# Reading an antibody interface, one candidate at a time

The target is the nucleoid-associated protein V22_13980 from Planctomycetaceae, and the binder is an antibody Fv with a heavy and a light chain.

Target: MFKGLGDMAGLLKQAQEMQGKVRQMQSELEQLRVTGTAGAGMVTVEATGHQQVLSIQIDPSLLNDPDADMISELTVAAVNDALSKAKEASQERMSQLTGGLDMSSFGGLLGGMGGGN

Starting binder: VH: EVQLQESGPSLVKPSQTLSLTCSVTGDSVTSEMWSWIRKFPGNKLEYMGYINYSGSPSYHPSLKSRISITRDTSKNQYYLQLNSVTTEDTATYYCASGFGKVWGAGTTVTVSS VL: DIVLTQSPATLSVTPGDSVSLSCRASQSVSFLLHWYQQKSHESPRLLIKYATKRVSGIPSRFSGSGSGTDFTLSINSVETEDFGMYFCQQSYGDIATFGGGTKLEIK

In silico complex, binder last:
């Protein structure tokens, strides 16, 4: 609840600046690259900071004695490792953007954007 | 038939850099991943890291600050460099294909003043 | 790190005995567990890959079982050439880890 006209204008300006910082963060996360691995390097996955998988590299030696279940399990493990690293990178960038502020103070403003980190 | 052979010094002084070479025959160093594994006195094995088929390395977290794994495709060799060694790095060092499919003969390295 | 605990540390047997060696992981490694043999003055030798797949050239008396956290290497009718060290290794994570080993020795 705004207390007065001056307080309301100040809050709107802070909200617009935060929206600009969030937009910048989203662009930077799209450019960020993380790497997940499994099977002692047999499968490697590259992903963005937005948790979008860009590539999967499978060691050619897995094709010498191929096993679909094994390759699938290794790929799942590598993808999950990449997504976990992307989540950590996103959380670190949000912390830097807000100076370590509690995200609950922005919950009402950010609610329409899908919530947390 | 893939064969691996380690070469390098058997004695290194503390604080120096340990450098080992693995010569690969019977396959290309670019055809799969290649690893370094060491065995300490007392039969403890440690997977030190690897270089994948595209040339990207990955390292054990406890070694990350002082280890380097590289390769030379023209010589069909890959290398271990371990900086700032201590007596705790005394071990038998093996090169291996993959996570340990085929192993070299091993080379014993003692770190002593 | 994924810790692998092997038991027993030492197993003393007579040739002809059948034995089981245990490897327990601190978290699930699915079926991404491997077994190695190392005899005195030799390099490690891969016996079983992916929990149950015997490597070509390994005698059929060696077999592996288990998944998740609890794995077993079985040797049916131990032969004199089988004495030595046995290690398990997980490759579920980015960096593989080994168990502490089981020594199989003659009684």
């Amino acid at each position: 609840m705004f207390k007065g006209l001056g307080d309301m204008a100040g809050l709107l300006k802070q909200a617009q600046e935060m929206q600009g910082k969030v937009r910048q963060m989203q662009s930077e996360l799209e450019q960020l690259r993380v790497t997940g691995t499994a099977g002692a390097g047999m499968v490697t996955v590259e992903a963005t900071g937005h948790q979008q998988v860009l590539s999967i590299q499978i060691d050619p030696s897995l094709l010498n004695d191929p096993d679909a279940d094994m390759i699938s399990e290794l790929t799942v493990a590598a993808v999950n490792d990449a997504l976990s690293k992307a989540k950590e990178a996103s959380q670190e960038r949000m912390s830097q953007l807000t100076g370590g502020l509690d995200m609950s103070s922005f919950g009402g403003l950010l609610g329409g954007m899908g919530g947390g980190n | 038939e893939v064969q691996l052979q380690e070469s390098g010094p058997s004695l290194v002084k503390p604080s120096q850099t340990l450098s080992l070479t693995c010569s690969v025959t019977g396959d290309s160093v670019t055809s799969e991943m290649w690893s370094w594994i060491r065995k300490f006195p007392g039969n403890k094995l440690e997977y030190m890291g690897y270089i994948n088929y595209s040339g990207s390395p990955s390292y054990h977290p406890s070694l990350k600050s002082r280890i380097s794994i590289t390769r030379d495709t023209s010589k069909n060799q890959y290398y271990l460099q371990l900086n700032s060694v201590t007596t705790e790095d005394t071990a038998t060092y093996y090169c291996a294909s993959g996570f340990g499919k085929v192993w070299g003969a091993g080379t014993t390295v003692t770190v002593s003043s | 790190d994924i810790v692998l605990t092997q038991s027993p540390a030492t197993l003393s047997v007579t040739p002809g005995d059948s034995v089981s060696l245990s490897c327990r992981a601190s978290q699930s490694v699915s079926f991404l567990l491997h077994w190695y043999q190392q005899k005195s003055h030799e390099s490690p030798r891969l016996l079983i890959k992916y929990a149950t797949k015997r490597v070509s050239g390994i005698p059929s008396r060696f077999s592996g079982s288990g998944s998740g956290t609890d794995f077993t290497l079985s040797i049916n009718s131990v032969e004199t050439e089988d004495f030595g060290m046995y290690f398990c290794q997980q490759s579920y994570g980015d960096i593989a880890t080994f168990g502490g080993g089981t020594k199989l020795e003659i009684k």

Residues are numbered sequentially along each chain. The structures and binding effects described here are plausible, but all are computed predictions; none has been measured.

The modelled site combines strand and loop residues Thr37 to Met42, the stretch from Gln57 to Asn64, and a helical face that includes Met70, Glu73, Leu74 and Ala77. It is partly greasy and partly acidic, with Asp59, Asp65, Asp67, Asp69 and Glu73 all nearby.

In the starting binder, the heavy chain covers Ala40, Gly41 and Met42 with Met33, Tyr47, Tyr50 and Phe99, while Tyr53 reaches Gln57, Asp59 and Pro60. The light chain lays Phe31, Leu32, Tyr50 and Tyr92 along the helix. Its Lys49 and Lys53 pair with target Asp65 and Asp67, and residues 91 and 93 form backbone hydrogen bonds with the Gly39 and Ala40 strand. Each candidate below starts from the current lead, the best binder so far.

## 1. Heavy position 33

The swap was heavy methionine 33 to leucine. For this single change, binding to the target was predicted to be higher, and leucine became part of the current lead.

Met33 had touched target Ala40, Gly41, Met42 and Asp59. Leu33 rested on Gly41 alone, but its backbone kept the hydrogen bond to Asp59. Heavy Lys101 also gained a hydrogen bond to target Ser61. Fewer contacts at position 33 itself leave the gain only partly explained.

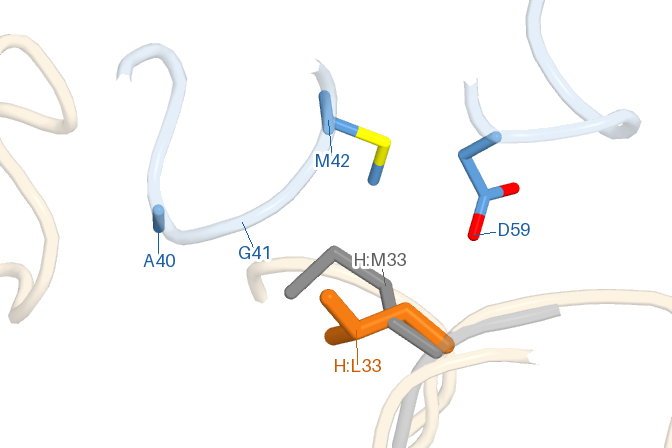
Heavy methionine 33 to leucine, with the old side chain in gray, the new one in orange and target Ala40, Gly41, Met42 and Asp59 in blue. Throughout, dashed lines are the polar contacts of just the one model drawn; only those that persist from model to model count as bonds in the text.

## 2. Heavy 53 and 99, light 91 and 94

Four swaps came together: heavy tyrosine 53 to phenylalanine, heavy phenylalanine 99 to leucine, light serine 91 to asparagine and light aspartate 94 to asparagine. In this variant, recognition of the target was predicted to be about equal to that of the current lead, which stayed unchanged.

Phe53 kept the contacts with Gln57, Asp59 and Pro60, so the ring seems to supply most of that surface. Leu99 touched Met42, Ser61 and Leu62. Asn91 kept its backbone bond to Gly39 but not the one to Ala40, while Asn94 gained a hydrogen bond to Thr37.

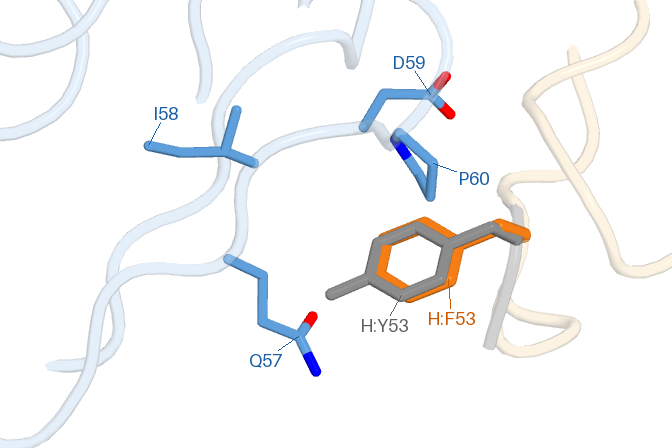
Heavy tyrosine 53 to phenylalanine beside target Gln57, Ile58, Asp59 and Pro60.

## 3. Heavy 31, light 31, 50 and 91

This candidate combined heavy serine 31 to tryptophan, light phenylalanine 31 to aspartate, light tyrosine 50 to isoleucine and light serine 91 to valine. The interface with the target was plausibly less stable in the prediction, and the current lead was kept.

Phe31 had lain against target Met70 and Glu73; Asp31 instead put a negative charge near Glu73, a likely source of repulsion. Trp31 made only slight contact with Pro60 and Ser61 despite its size. Ile50 still reached Met70, and Val91 kept one backbone bond, to Gly39. The four effects cannot be separated.

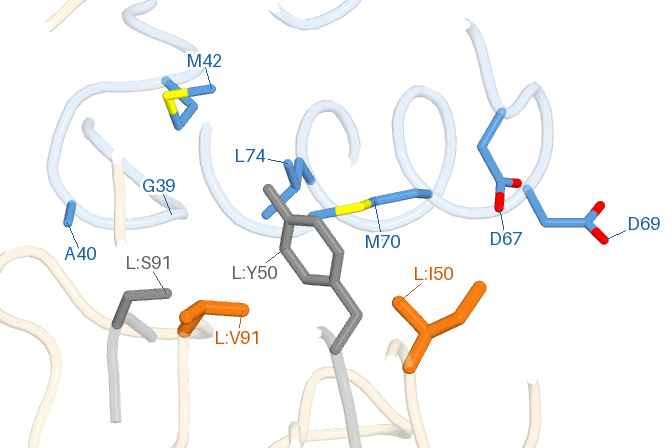
Light serine 91 to valine and light tyrosine 50 to isoleucine, near target Gly39, Ala40, Met42, Asp67, Asp69, Met70 and Leu74.

## 4. Heavy 33 and 99, light 31

The swaps were heavy leucine 33 to valine, heavy phenylalanine 99 to methionine and light phenylalanine 31 to tyrosine. Binding to the target under this trio was predicted to be badly impaired, so none was carried forward.

Val33 still touched Gly41 but lost the backbone hydrogen bond to Asp59, which may have contributed. Met99 stayed against Met42. Light Tyr31 gave up Met70, kept Glu73 and used its side chain to hydrogen-bond the backbone of Asp69. That new polar contact did not rescue the set.

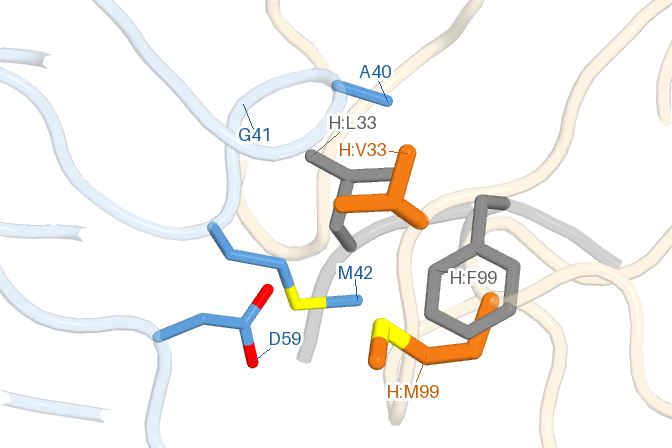
Heavy leucine 33 to valine and heavy phenylalanine 99 to methionine, with target Ala40, Gly41, Met42 and Asp59.

## 5. Heavy 50, light 50 and 93

Here heavy tyrosine 50 became phenylalanine, light tyrosine 50 became threonine and light glycine 93 became lysine. In this binder, the three swaps were predicted to reduce binding, and the current lead stood.

Heavy Phe50 still covered Ala40 and Gly41, and light Thr50 still met Met70. The clearest change was at light 93: Gly93 had shared a backbone hydrogen bond with Ala40, whereas Lys93 lost it and only brushed Asp81. Losing that strand pairing may have mattered, though the swaps were not tested apart.

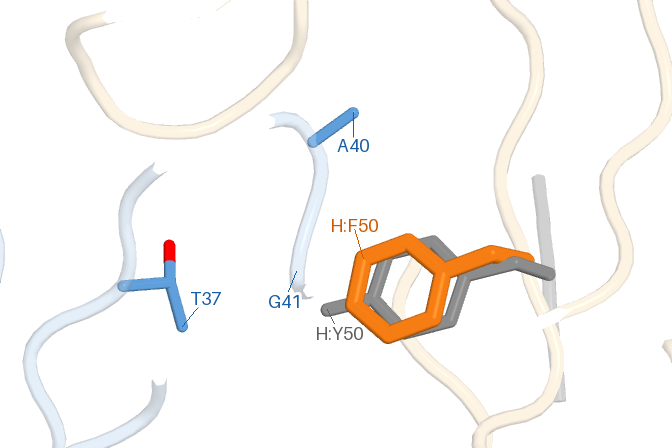
Heavy tyrosine 50 to phenylalanine, with target Thr37, Ala40 and Gly41.

## 6. Heavy 54, light 31 and 91

The candidate carried heavy serine 54 to arginine, light phenylalanine 31 to arginine and light serine 91 to valine. For this combination, binding to the target was predicted to be higher, and all three swaps joined the current lead.

Ser54 had only grazed Gln57; Arg54 lay against it. Light Arg31 replaced Phe31's contacts on Met70 and Glu73 with a salt bridge to Glu73, so opposite charges offer a reasonable explanation for part of the gain. Val91 kept the backbone bond to Gly39 and covered both Gly39 and Ala40. Which swap helped most is unknown.

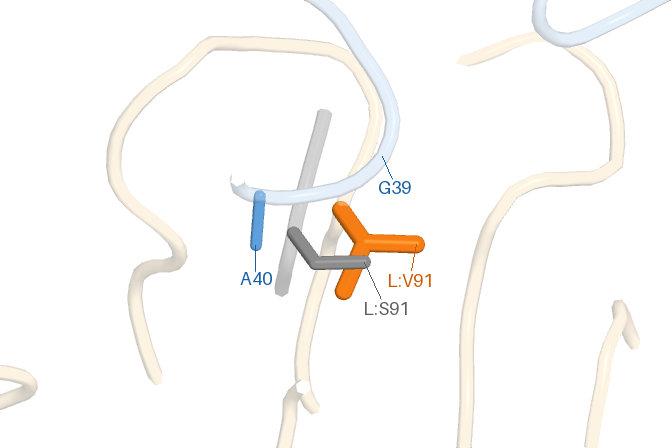
Light serine 91 to valine against target Gly39 and Ala40.

## 7. Light position 93

The only swap was light glycine 93 to threonine. In this variant, recognition of the target was predicted to be about equal to that of the current lead, which kept its glycine.

Gly93 had paired through its backbone with both Gly39 and Ala40; Thr93 kept only the Ala40 bond. Light Lys53 also lost a salt bridge with Asp65. The small predicted effect suggests that this position can carry a modest side chain while one backbone bond remains.

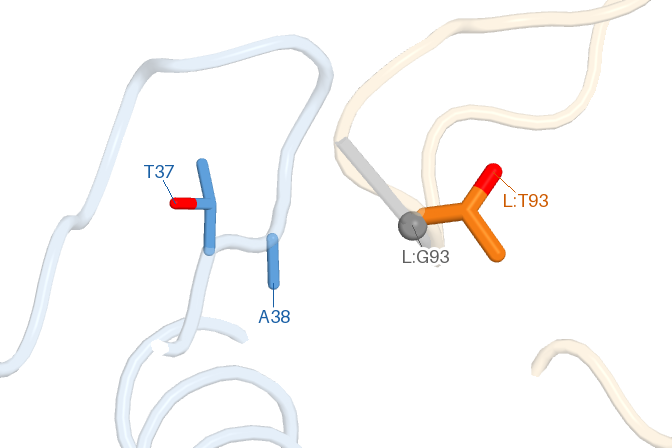
Light glycine 93 to threonine near target Thr37 and Ala38.

## 8. Heavy 98, light 91 and 92

Three swaps were combined: heavy glycine 98 to valine, light valine 91 to isoleucine and light tyrosine 92 to proline. The interface with the target was plausibly far less stable in the prediction, and the current lead was retained.

Val98 gained contact with Ala40 and Met42, while Ile91 kept its backbone bond to Gly39. Tyr92, however, had lain on Ala77, and Pro92 lost that contact; a smaller side chain without an aromatic ring may cover the helix poorly. Heavy Leu33 also lost its backbone bond to Asp59. Blame cannot be assigned to one swap.

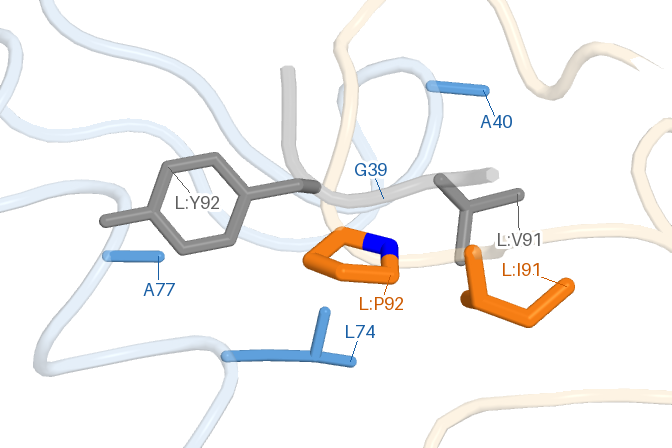
Light valine 91 to isoleucine and light tyrosine 92 to proline, with target Gly39, Ala40, Leu74 and Ala77.

## 9. Heavy 31 and 32, light 93 and 94

This candidate joined heavy serine 31 to glycine, heavy glutamate 32 to arginine, light glycine 93 to threonine and light aspartate 94 to glutamate. Binding to the target under these swaps was predicted to be improved, and all four entered the current lead.

Glu32 had touched Ser61 while holding a negative charge close to Asp59. Arg32 kept Ser61 and removed that like-charge clash, a plausible contribution. Gly31 made only slight contact with Pro60. Thr93 retained its backbone bond to Ala40, and Glu94 stayed against Thr37 while its backbone gained a bond with Gly41. The swaps share the credit.

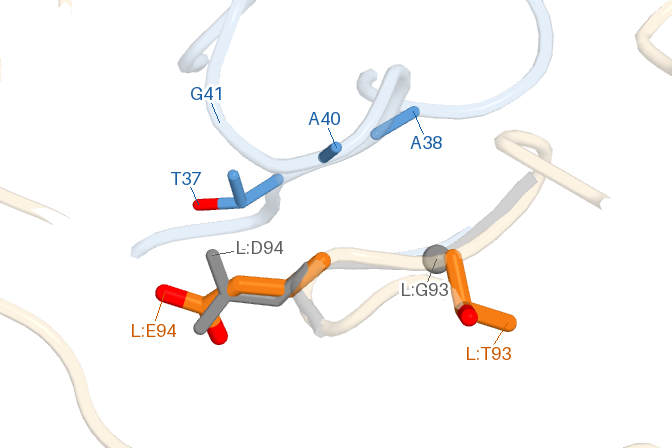
Light glycine 93 to threonine and light aspartate 94 to glutamate, near target Thr37, Ala38, Ala40 and Gly41.

## 10. Light position 30

The single swap was light serine 30 to methionine. In this binder, it was predicted not to alter binding appreciably, and serine stayed in the current lead.

Ser30 had made a hydrogen bond to Glu73. Met30 gave that up and lay against Glu73 and Val76 instead, while the backbone of light Arg31 gained a hydrogen bond to Glu73. A polar contact exchanged for a greasier one may have balanced out.

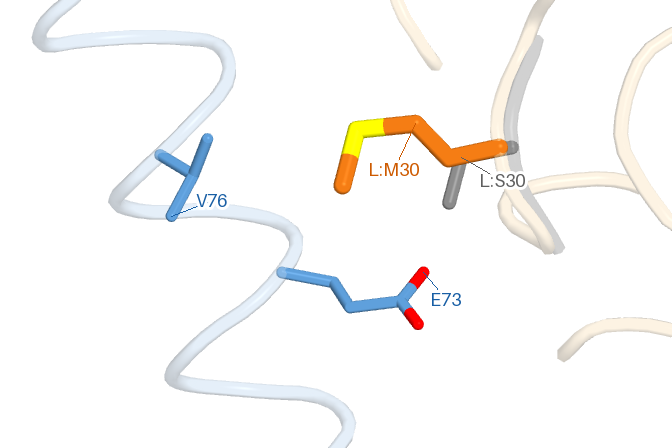
Light serine 30 to methionine beside target Glu73 and Val76.

## 11. Heavy 33 and 99, light 30 and 31

The swaps were heavy leucine 33 to tyrosine, heavy phenylalanine 99 to tyrosine, light serine 30 to phenylalanine and light arginine 31 to isoleucine. For this set, binding to the target was predicted to be much lower, and the current lead was unchanged.

The model gave no trustworthy placement for this variant, so its new contacts cannot be described. What was at stake is clearer: Leu33 covered Gly41 and Met42, Ser30 bonded to Glu73, and Arg31 formed a salt bridge there. Ile31 cannot replace that charge, which may be part of the loss.

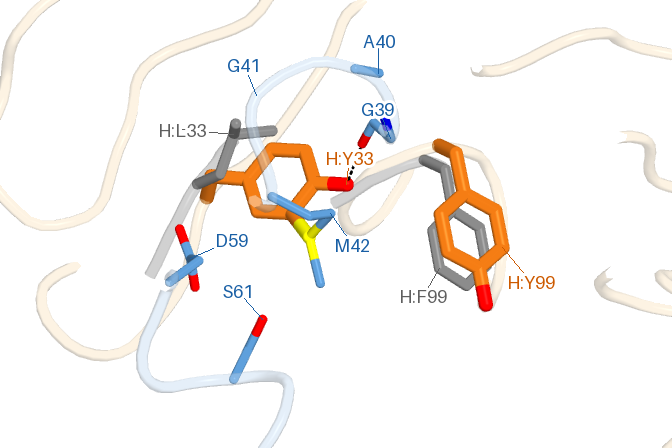
Heavy leucine 33 to tyrosine and heavy phenylalanine 99 to tyrosine, with target Gly39, Ala40, Gly41, Met42, Asp59 and Ser61.

## 12. Heavy position 50

Heavy tyrosine 50 to threonine was tested alone. In this variant, recognition of the target was predicted to be poorer than in the current lead, which kept tyrosine.

Tyr50 had spread over Ala40 and Gly41. Thr50 lost that packing, though its side chain formed a hydrogen bond to the backbone of Ala40. Neighbouring heavy Tyr47 lost its own bond to the same backbone. The likely lesson is that one small polar contact did not repay the lost aromatic surface.

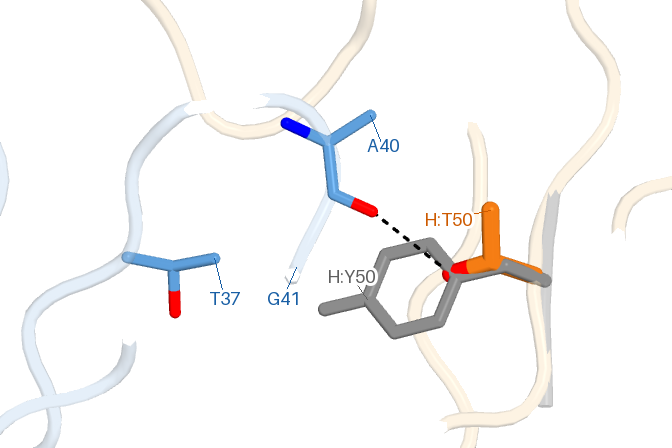
Heavy tyrosine 50 to threonine, with target Thr37, Ala40 and Gly41.

## 13. Heavy 33 and 53, light 50 and 94

This candidate held heavy leucine 33 to phenylalanine, heavy tyrosine 53 to phenylalanine, light tyrosine 50 to aspartate and light glutamate 94 to valine. The interface with the target was plausibly far less stable in the prediction, so the current lead remained.

Again, no dependable placement emerged, and the new contacts are unknown. Light Tyr50 had covered Met70 and Leu74, where a charged aspartate would be expected to fit less well. Phe53 had appeared earlier in a set with little net effect, so it is not an obvious culprit, but the swaps remain unseparated.

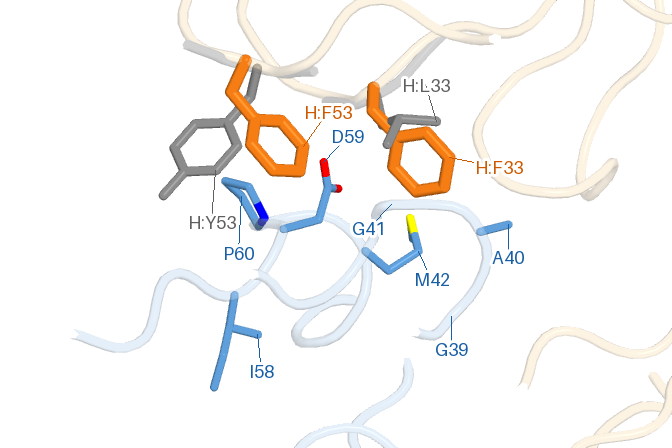
Heavy leucine 33 to phenylalanine and heavy tyrosine 53 to phenylalanine, laid onto the earlier design's pose near target Gly39, Ala40, Gly41, Met42, Ile58, Asp59 and Pro60.

## 14. Heavy 58 and 99, light 30 and 94

The four swaps were heavy serine 58 to alanine, heavy phenylalanine 99 to aspartate, light serine 30 to methionine and light glutamate 94 to threonine. Binding to the target under this set was predicted to be broadly preserved, and the current lead did not change.

Position 58 had no lasting contact before or after. Asp99 only skimmed Met42 and Ser61, while Met30 lay against Glu73. Thr94 exchanged the backbone bond with Gly41 for a hydrogen bond to Thr37. Heavy Tyr47 lost its contacts with Ala40, so gains and losses may have offset one another.

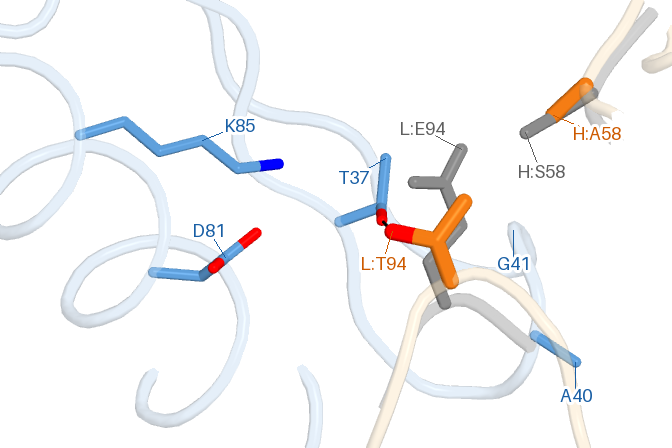
Light glutamate 94 to threonine and heavy serine 58 to alanine, with target Thr37, Ala40, Gly41, Asp81 and Lys85.

## 15. Heavy 32 and 33, light 30 and 32

The swaps were heavy arginine 32 to glutamine, heavy leucine 33 to isoleucine, light serine 30 to glycine and light leucine 32 to arginine. In this binder, they were predicted to reduce binding, and the current lead was kept.

Gln32 still touched Ser61, and Ile33 covered Gly41 and Asp59 while keeping its backbone bond to Asp59. Gly30 lost contact with the target. Light Arg32 kept Leu74 but lost Glu73; a charged side chain may suit greasy Leu74 less well than leucine did. No single swap can be held responsible.

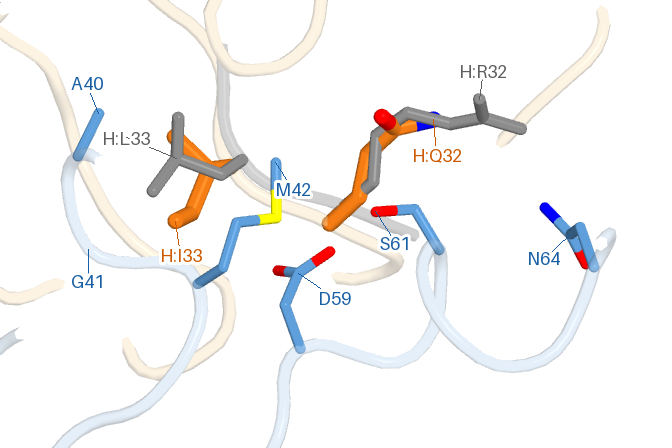
Heavy leucine 33 to isoleucine and heavy arginine 32 to glutamine, with target Ala40, Gly41, Met42, Asp59, Ser61 and Asn64.

## The best binder and what this target wants

The best binder overall was the lead established by candidate 9, predicted to bind far better than the starting design.

Final binder: VH: EVQLQESGPSLVKPSQTLSLTCSVTGDSVTGRLWSWIRKFPGNKLEYMGYINYRGSPSYHPSLKSRISITRDTSKNQYYLQLNSVTTEDTATYYCASGFGKVWGAGTTVTVSS VL: DIVLTQSPATLSVTPGDSVSLSCRASQSVSRLLHWYQQKSHESPRLLIKYATKRVSGIPSRFSGSGSGTDFTLSINSVETEDFGMYFCQQVYTEIATFGGGTKLEIK

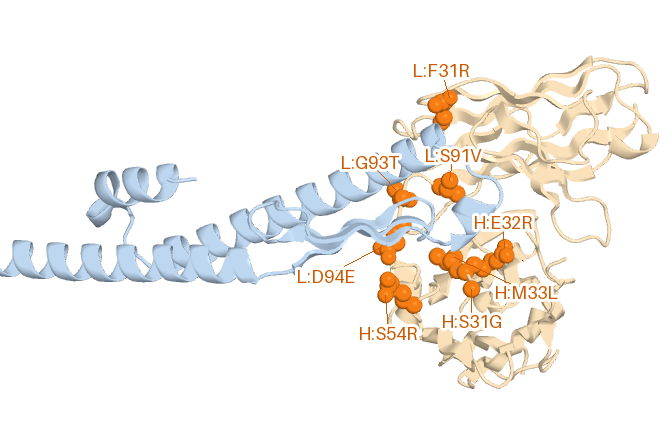
The whole final complex, with the target in pale blue, the binder in pale orange and the side chains that differ from the start as orange spheres.

On the heavy chain, the predictions favor leucine at 33, the clearest single-swap gain. Valine, isoleucine, tyrosine and phenylalanine there all appeared in weaker sets, though never alone. Tyrosine at 50 is worth keeping for its broad cover of Ala40 and Gly41. An aromatic ring at 53 suits Asp59 and Pro60, while position 99 looks tolerant, with mixed results. Near Asp59, arginine at 32 is favored over glutamate, though only within a group.

On the light chain, the predictions favor arginine at 31 facing Glu73; aspartate, tyrosine and isoleucine there all came in weaker sets. Position 30 accepts serine or methionine. Tyrosine at 50 and 92 and leucine at 32 suit the greasy helix face. Lys49 and Lys53 match Asp65 and Asp67, but were never swapped. At 91, valine appeared in both better and worse sets, so its own effect is open. Threonine at 93 keeps a backbone bond to Ala40, and glutamate at 94 belongs to the winning combination.

What to avoid, on these predictions, is added negative charge beside Glu73 or Asp59, loss of the aromatic surface at heavy 50, and disruption of the backbone pairing with Gly39 to Gly41. Where swaps arrived together, these remain leads for single-swap tests, not settled rules.